A lysine stands out at the edge of a largely hydrophobic site on the target, a polyketide cyclase/dehydrase from Actinomycetes. It offers a positive charge beside a helical surface of valine, leucine and isoleucine, flanked by proline-bearing loops.

Target sequence: MPRSILLTRSTILTRTPAEVFTPTLVLPLPALFSTWFGPIPPIREVVDQTGDWQHAGQTRTIKLSGGGQMTERLIEVSEPTRFRYQLSDVTGAIAPLAASIDGEWRFEPSNAGTTVTWQWEIHAKNVVSGLILPVFGKLWNGYADRALTRLGSLVT

Starting design, a 67-residue minibinder: DIAEVFSGMSKEEKKKELKDLLFAIAAAAEFIYRNGGGDDFDDDEDDEDIEKLRRVKEELLEILKSQ

Predicted starting complex, target first:
């Protein structure tokens, strides 16, 4: 069984990469993840952010409705093309699946503006988690499609 | 081997981990079941994934019963 799963969804926005990069990077997470998607809770608040969220190494704590949380560390900020982060110390009802998650947002020029891609690589916590992850991936795809649609309305 | 996930855990740690994994299976399967009901029941990937989860669930329940 694979020890990780790669999940990727994209949308097209009618703005340039330079126009959407920073608004996406610094968007308040509760605004983007504001409602439940099946068992996936919304983000209730973000606390303990170390800085302006413009530089690698910065961290913050994401608190979910229902009591779960996770630590986010910003790994790379390469304006206007991509930023990457890692989620760790994950707690809550869905958390048993993941030891860590590597997240990435890419912003690629396209004829219509920008292809915005959101990607997660989920590192399974154990062999049982690895068996569950393909099913979770189908759930995440819907979750990500909704998030990308909402991103478009928030940053354009 | 599924049983190896629990190696080295205390009895209470094993019980908690079993329950957490069973909950995660139930949540994922319920969502897919609710949202996978198109007019073609033969989406083979969804059916295989659900059946795999059912088998994993049964094995976890047997381990939990042995506690």

The lysine is target Lys138, which initially pairs with two aspartates in the last of the binder's three helices. All structures and binding effects described here come from computational prediction, with no laboratory measurement behind them. Each round makes replacements in the best design so far and is judged against it.

## Round 1: positions 21 and 52

In Leu21→Phe/Lys52→His, the binder's leucine starts out against target Val128, while its lysine has no lasting contact. Predicted affinity decreases sharply, and the binder cannot be placed reliably. The rigid phenyl ring may fit poorly where leucine sat, although the histidine could contribute.

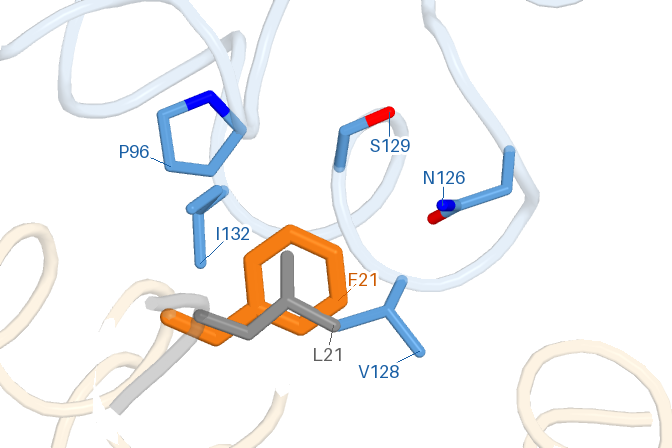
Leu21→Phe near target Pro96, Val128 and Ile132, with the old side chain gray, the new one orange and target residues blue. Each close-up shows one of several predicted models, with close polar atoms joined by dashes; the discussion ignores those that don't recur across predictions.

## Round 2: positions 21 and 23

Leu21→Trp/Phe23→Met changes the same leucine and a phenylalanine with no steady partner. The variant is expected to be a weaker binder. Trp21 reaches target Pro96, Leu97, Val128, Ser129 and Ile132, and Met23 stays uninvolved. Other binder residues lose touch with target Pro39, Pro96 and Lys138, so the indole may win its contacts at their expense.

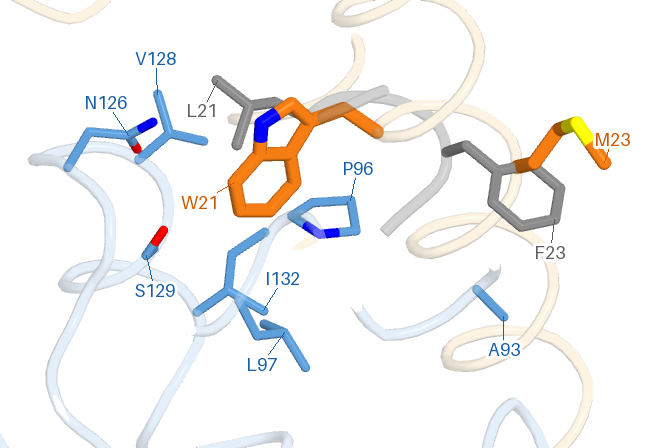
Leu21→Trp/Phe23→Met, with target Pro96, Leu97, Val128 and Ile132.

## Round 3: positions 20, 49, 56 and 60

Asp20→Ser/Asp49→Pro/Val56→Leu/Leu60→Ala alters residues that meet target Pro96, Lys138, Leu131 and Val128, respectively. This is a far poorer predicted binder, with no dependable pose. Proline can disrupt a helix and alanine offers little to pack with, but neither effect is isolated.

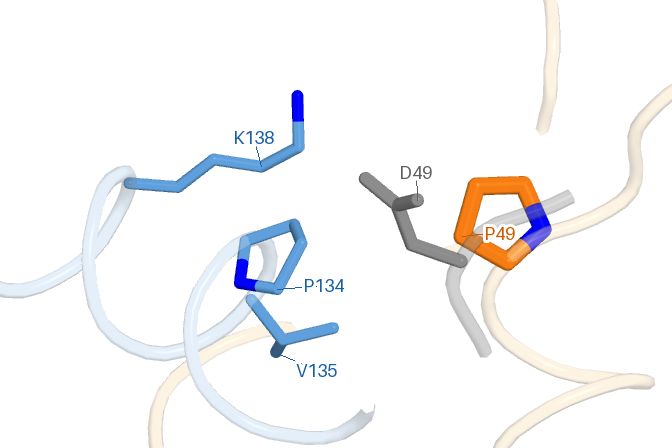
Asp49→Pro laid onto the earlier design's pose, beside target Pro134, Val135 and Lys138.

## Round 4: positions 56 and 60

Val56→Ser/Leu60→Met replaces the third helix's contacts with target Leu131 and Val128. Predicted affinity decreases greatly, and the arrangement of the complex becomes uncertain. A small polar serine and a flexible methionine plausibly cover this nonpolar surface less well.

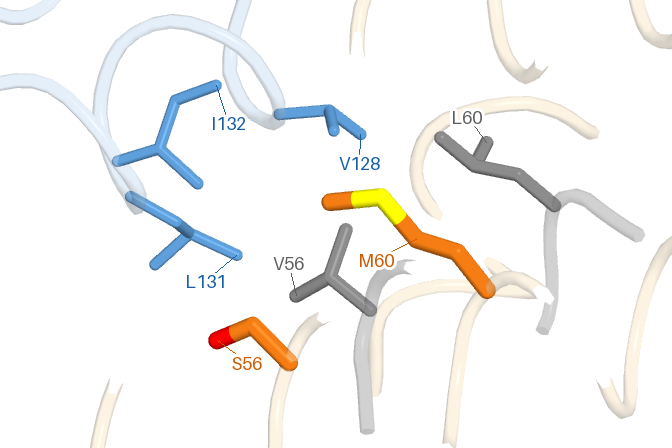
Val56→Ser/Leu60→Met, with target Val128, Leu131 and Ile132.

## Round 5: positions 17, 21, 45 and 49

The replacements are Glu17→Asn/Leu21→Val/Glu45→Gln/Asp49→Asn. Binder Glu17 forms a salt bridge with target Lys125 and a hydrogen bond with Asn126, and Leu21 meets target Val128. Glu45 grazes target Lys138, with which Asp49 pairs. The set is predicted to be very harmful, and no clear binding mode emerges. Losing charge near both lysines while shortening a hydrophobic contact may be too much together.

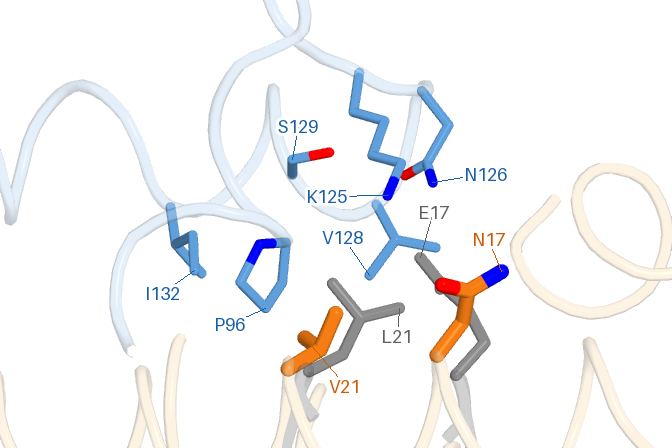
Leu21→Val/Glu17→Asn, with target Lys125, Asn126 and Val128.

## Round 6: position 52

Lys52→Glu reverses the charge of a residue with no regular target contact. It is predicted to be harmless, but is not kept. Glu52 rests against target Leu131 and binder Asp49 gains target Pro134, contacts that seem too peripheral to matter.

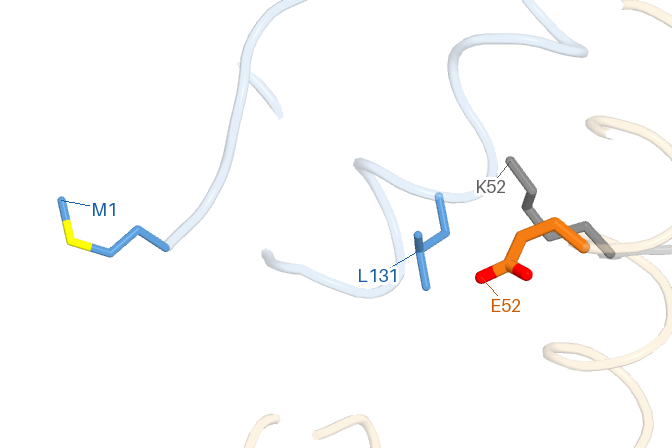
Lys52→Glu, with target Met1 and Leu131.

## Round 7: positions 1, 21, 53 and 60

In Asp1→Leu/Leu21→Tyr/Leu53→Ile/Leu60→Val, the aspartate brushes target Val127, Leu21 and Leu60 flank target Val128, and Leu53 lies on target Ile132 and Val135. The result is expected to be a much weaker binder, and its position is unresolved. The new residues remain largely hydrophobic, which suggests that shape matters too.

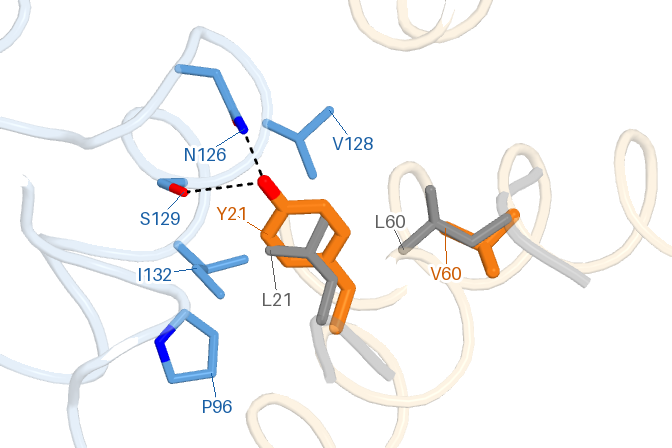
Leu21→Tyr/Leu60→Val, with target Pro96, Val128 and Ile132.

## Round 8: positions 1, 21, 27 and 53

Asp1→Glu/Leu21→Arg/Ala27→Arg/Leu53→Trp revisits the residues facing target Val127, Val128, Ile132 and Val135, and adds the alanine on target Pro39. Predicted affinity decreases steeply, leaving no trustworthy pose. Arginines against nonpolar groups and a bulky tryptophan are all plausible causes.

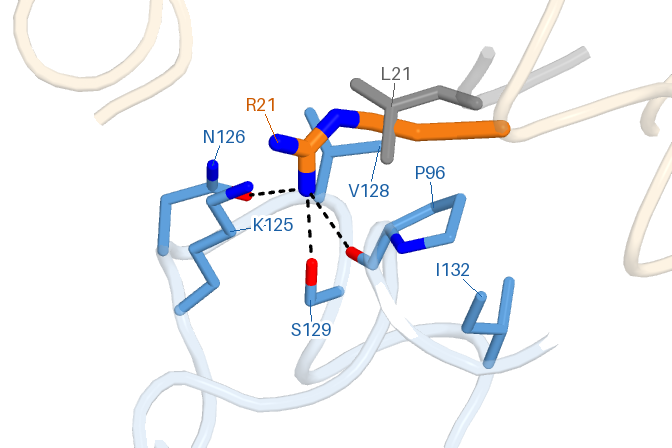
Leu21→Arg, with target Pro96, Lys125, Val128 and Ile132.

## Round 9: positions 1, 5, 45 and 56

Asp1→Asn/Val5→Ala/Glu45→Asp/Val56→Ile changes two glancing contacts, along with Val5 on target Asn126, Val127 and Val128, and Val56 on target Leu131. Predicted affinity is about unchanged, and the set is dropped. Ala5 keeps only target Asn126, but binder Phe6 moves onto Val128, perhaps compensating. Ile56 still meets target Leu131. Binder Asp46 loses its salt bridge to target Lys138 without evident net cost.

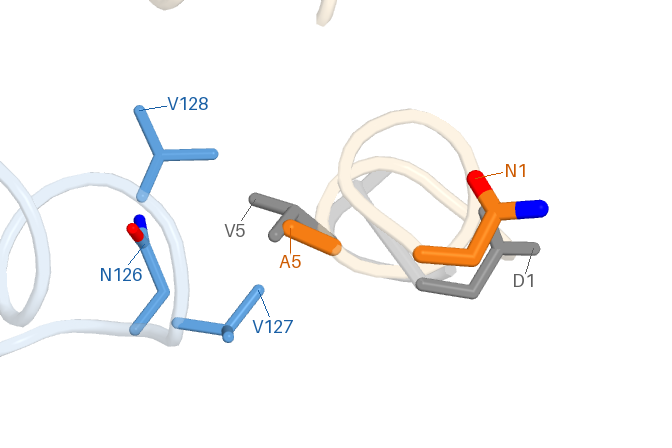
Val5→Ala/Asp1→Asn, with target Asn126, Val127 and Val128.

## Round 10: position 30

Glu30→Ser replaces a residue that makes no consistent contact. The change is predicted to be neutral and is not retained. Serine also stays clear of the target, which probably explains the indifference.

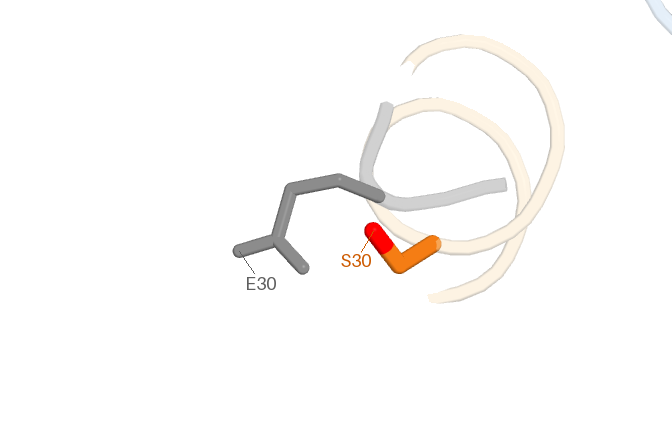
Glu30→Ser, with no target residue close enough to draw.

## Round 11: positions 24, 38, 45 and 49

In Ala24→Phe/Gly38→Asp/Glu45→Asp/Asp49→Tyr, the alanine touches target Leu97 and the glycine has no steady partner. Glu45 skims target Lys138, and Asp49 forms a salt bridge with it. Predicted affinity increases, and all four replacements are carried forward.

Phe24 spans target Pro39, Leu97, Ile132, Phe136 and Leu139, apparently filling a hollow that alanine left open. Tyr49 lies along target Pro134, Val135 and Lys138, and binder Phe41 gains target Phe37 and a backbone hydrogen bond to Lys138. Neither new aspartate engages steadily. The added aromatic packing is a likely explanation, though this round cannot divide the credit.

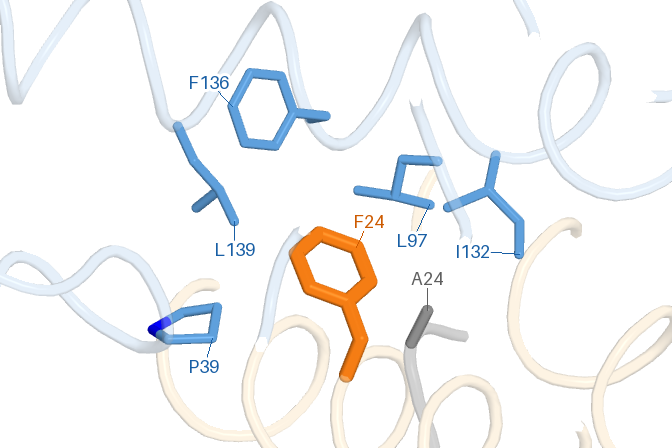
Ala24→Phe among target Pro39, Leu97, Ile132, Phe136 and Leu139.

## Round 12: positions 24 and 43

Phe24→Leu/Asp43→Ala removes the ring from that hollow and a loop salt bridge to target Lys138. The variant is a poorer predicted binder. Leu24 touches target Pro96, Leu97 and Ile132 but misses Pro39, Phe136 and Leu139. Ala43 loses contact, and the binder shifts. The missing ring, the missing charge or both could be responsible.

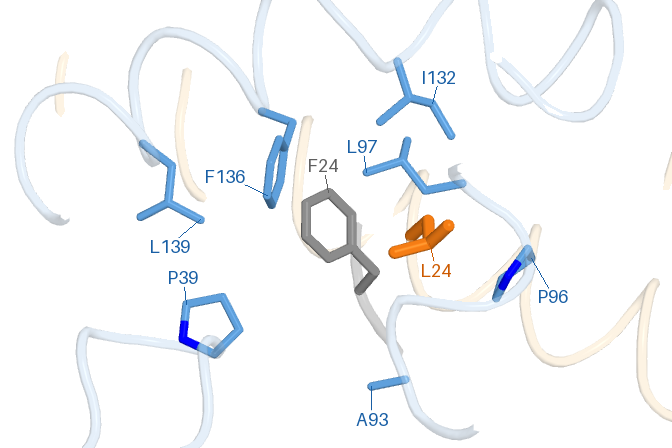
Phe24→Leu, with target Pro39, Pro96, Leu97, Ile132 and Phe136.

## Round 13: position 49

Tyr49→Glu replaces the ring lying along target Pro134, Val135 and Lys138. This is predicted to be harmless, though with no gain the tyrosine stays. Glu49 retains only target Pro134, while binder Leu53 regains target Ile132. The tyrosine thus seems dispensable, which points tentatively to Phe24 as the main contributor in round 11.

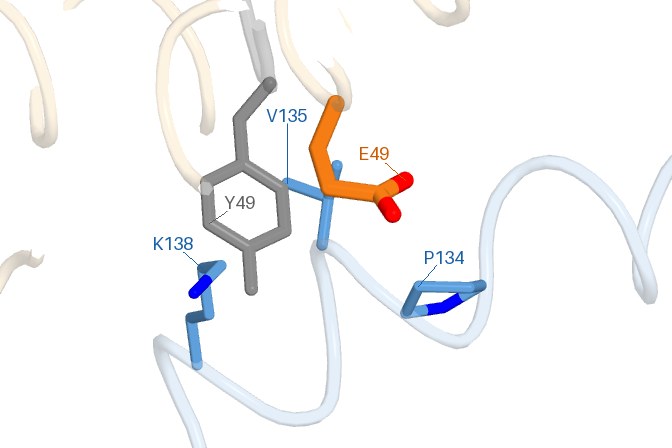
Tyr49→Glu beside target Pro134, Val135 and Lys138.

## Round 14: positions 2 and 24

Ile2→Phe/Phe24→His changes a contact with target Val128 and the ring in the hollow. The variant is expected to be a stronger binder and becomes the best design so far.

Phe2 covers target Leu131 as well as Val128, and binder Leu21 moves from Val128 to target Ile132. His24 keeps target Pro39 and Leu97, gives up the other hydrophobic partners and forms a hydrogen bond with the backbone of target Ala93. Histidine may suit this spot by combining a flat ring with a polar group, but its effect cannot be separated from that of Phe2.

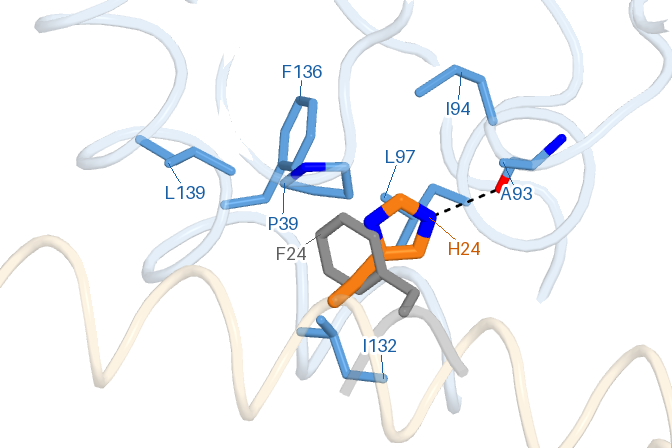
Phe24→His, with target Pro39, Ala93 and Leu97.

## Round 15: position 27

Ala27→Ser adds a hydroxyl to the residue resting on target Pro39. It is predicted to be helpful and is kept. Ser27 touches the same proline and gains no partner, so the contacts do not explain the improvement.

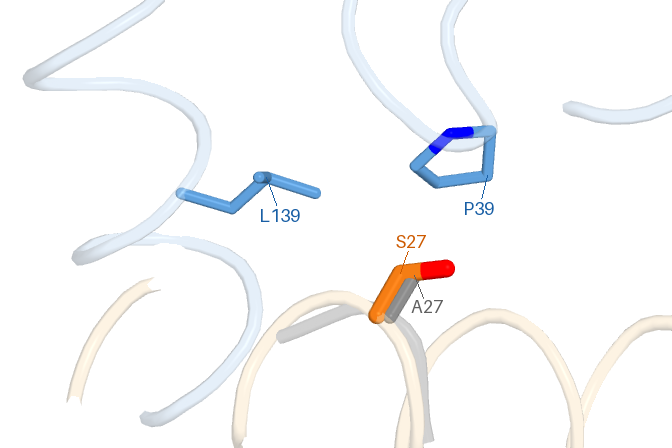
Ala27→Ser, with target Pro39 and Leu139.

## Round 16: positions 2, 28, 41 and 53

In Phe2→Leu/Ala28→Ile/Phe41→Trp/Leu53→Ile, Phe2 covers target Val128 and Leu131. The other three all meet target Val135, with Phe41 also on Lys138 and Leu53 on Ile132. Predicted affinity decreases drastically, and the binder has no convincing placement. Crowding around target Val135 may add to the loss of the Phe2 ring.

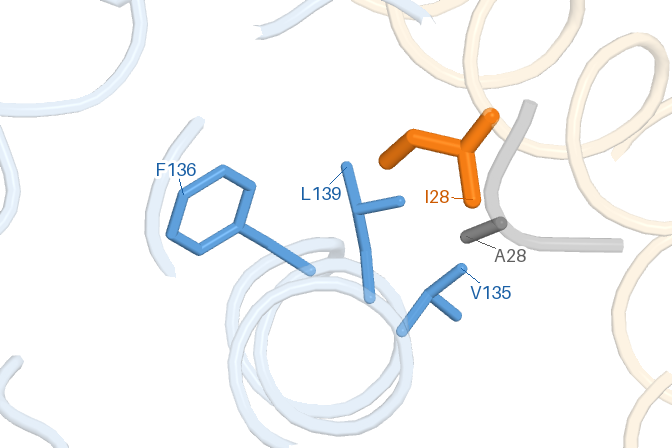
Ala28→Ile, with target Val135, Phe136 and Leu139.

## Round 17: positions 2 and 41

Phe2→Leu/Phe41→Asp removes two rings, one on target Val128 and Leu131, the other on target Val135 and Lys138. This is a much poorer predicted binder. Leu2 only brushes target Val127 and Val128, and Asp41 finds no lasting partner despite its charge. The pose shifts, and binder Val5 and Phe6 leave target Val128. One or both rings probably help hold the binder in place.

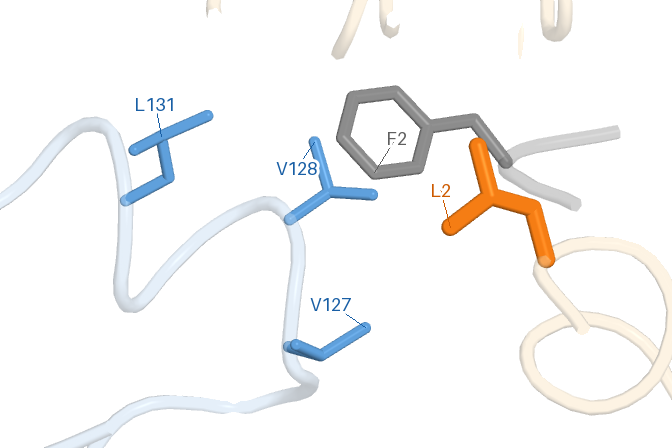
Phe2→Leu, with target Val127, Val128 and Leu131.

## What the target favors

The best design overall comes from round 15 and carries Ile2→Phe/Ala24→His/Ala27→Ser/Gly38→Asp/Glu45→Asp/Asp49→Tyr. It is expected to be a far stronger binder than the start, and its interface is modelled with confidence.

Final design: DFAEVFSGMSKEEKKKELKDLLFHIASAAEFIYRNGGDDDFDDDDDDEYIEKLRRVKEELLEILKSQ

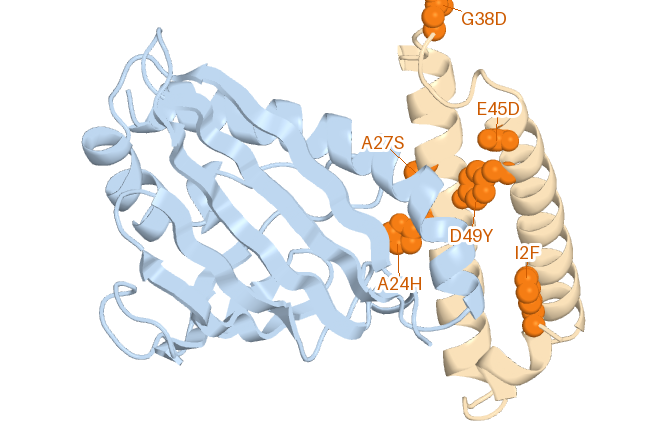
The final complex, with the target pale blue, the binder pale orange and side chains that differ from the start as orange spheres.

The predictions favor hydrophobic cover for target Val128, Leu131, Ile132 and Val135, supplied by binder Phe2, Leu21, Ile25, Phe41, Leu53, Val56 and Leu60, with Phe31 reaching target Phe37 and Leu139. They favor a ring at binder position 24, where histidine can also bond to the backbone of target Ala93, and a small serine at 27 against target Pro39. Binder Glu17 and Asp40 supply acidic partners for target Lys125 and Lys138, although individual salt bridges to Lys138 appear exchangeable. Binder positions 30, 49 and 52 tolerate some variation.

The predictions argue against replacing Leu21, Leu53 or Leu60, giving up Phe2 and Phe41 together, adding bulk around target Val135, or putting proline in the third helix. These cautions rest on combined replacements, so the share of each position remains uncertain.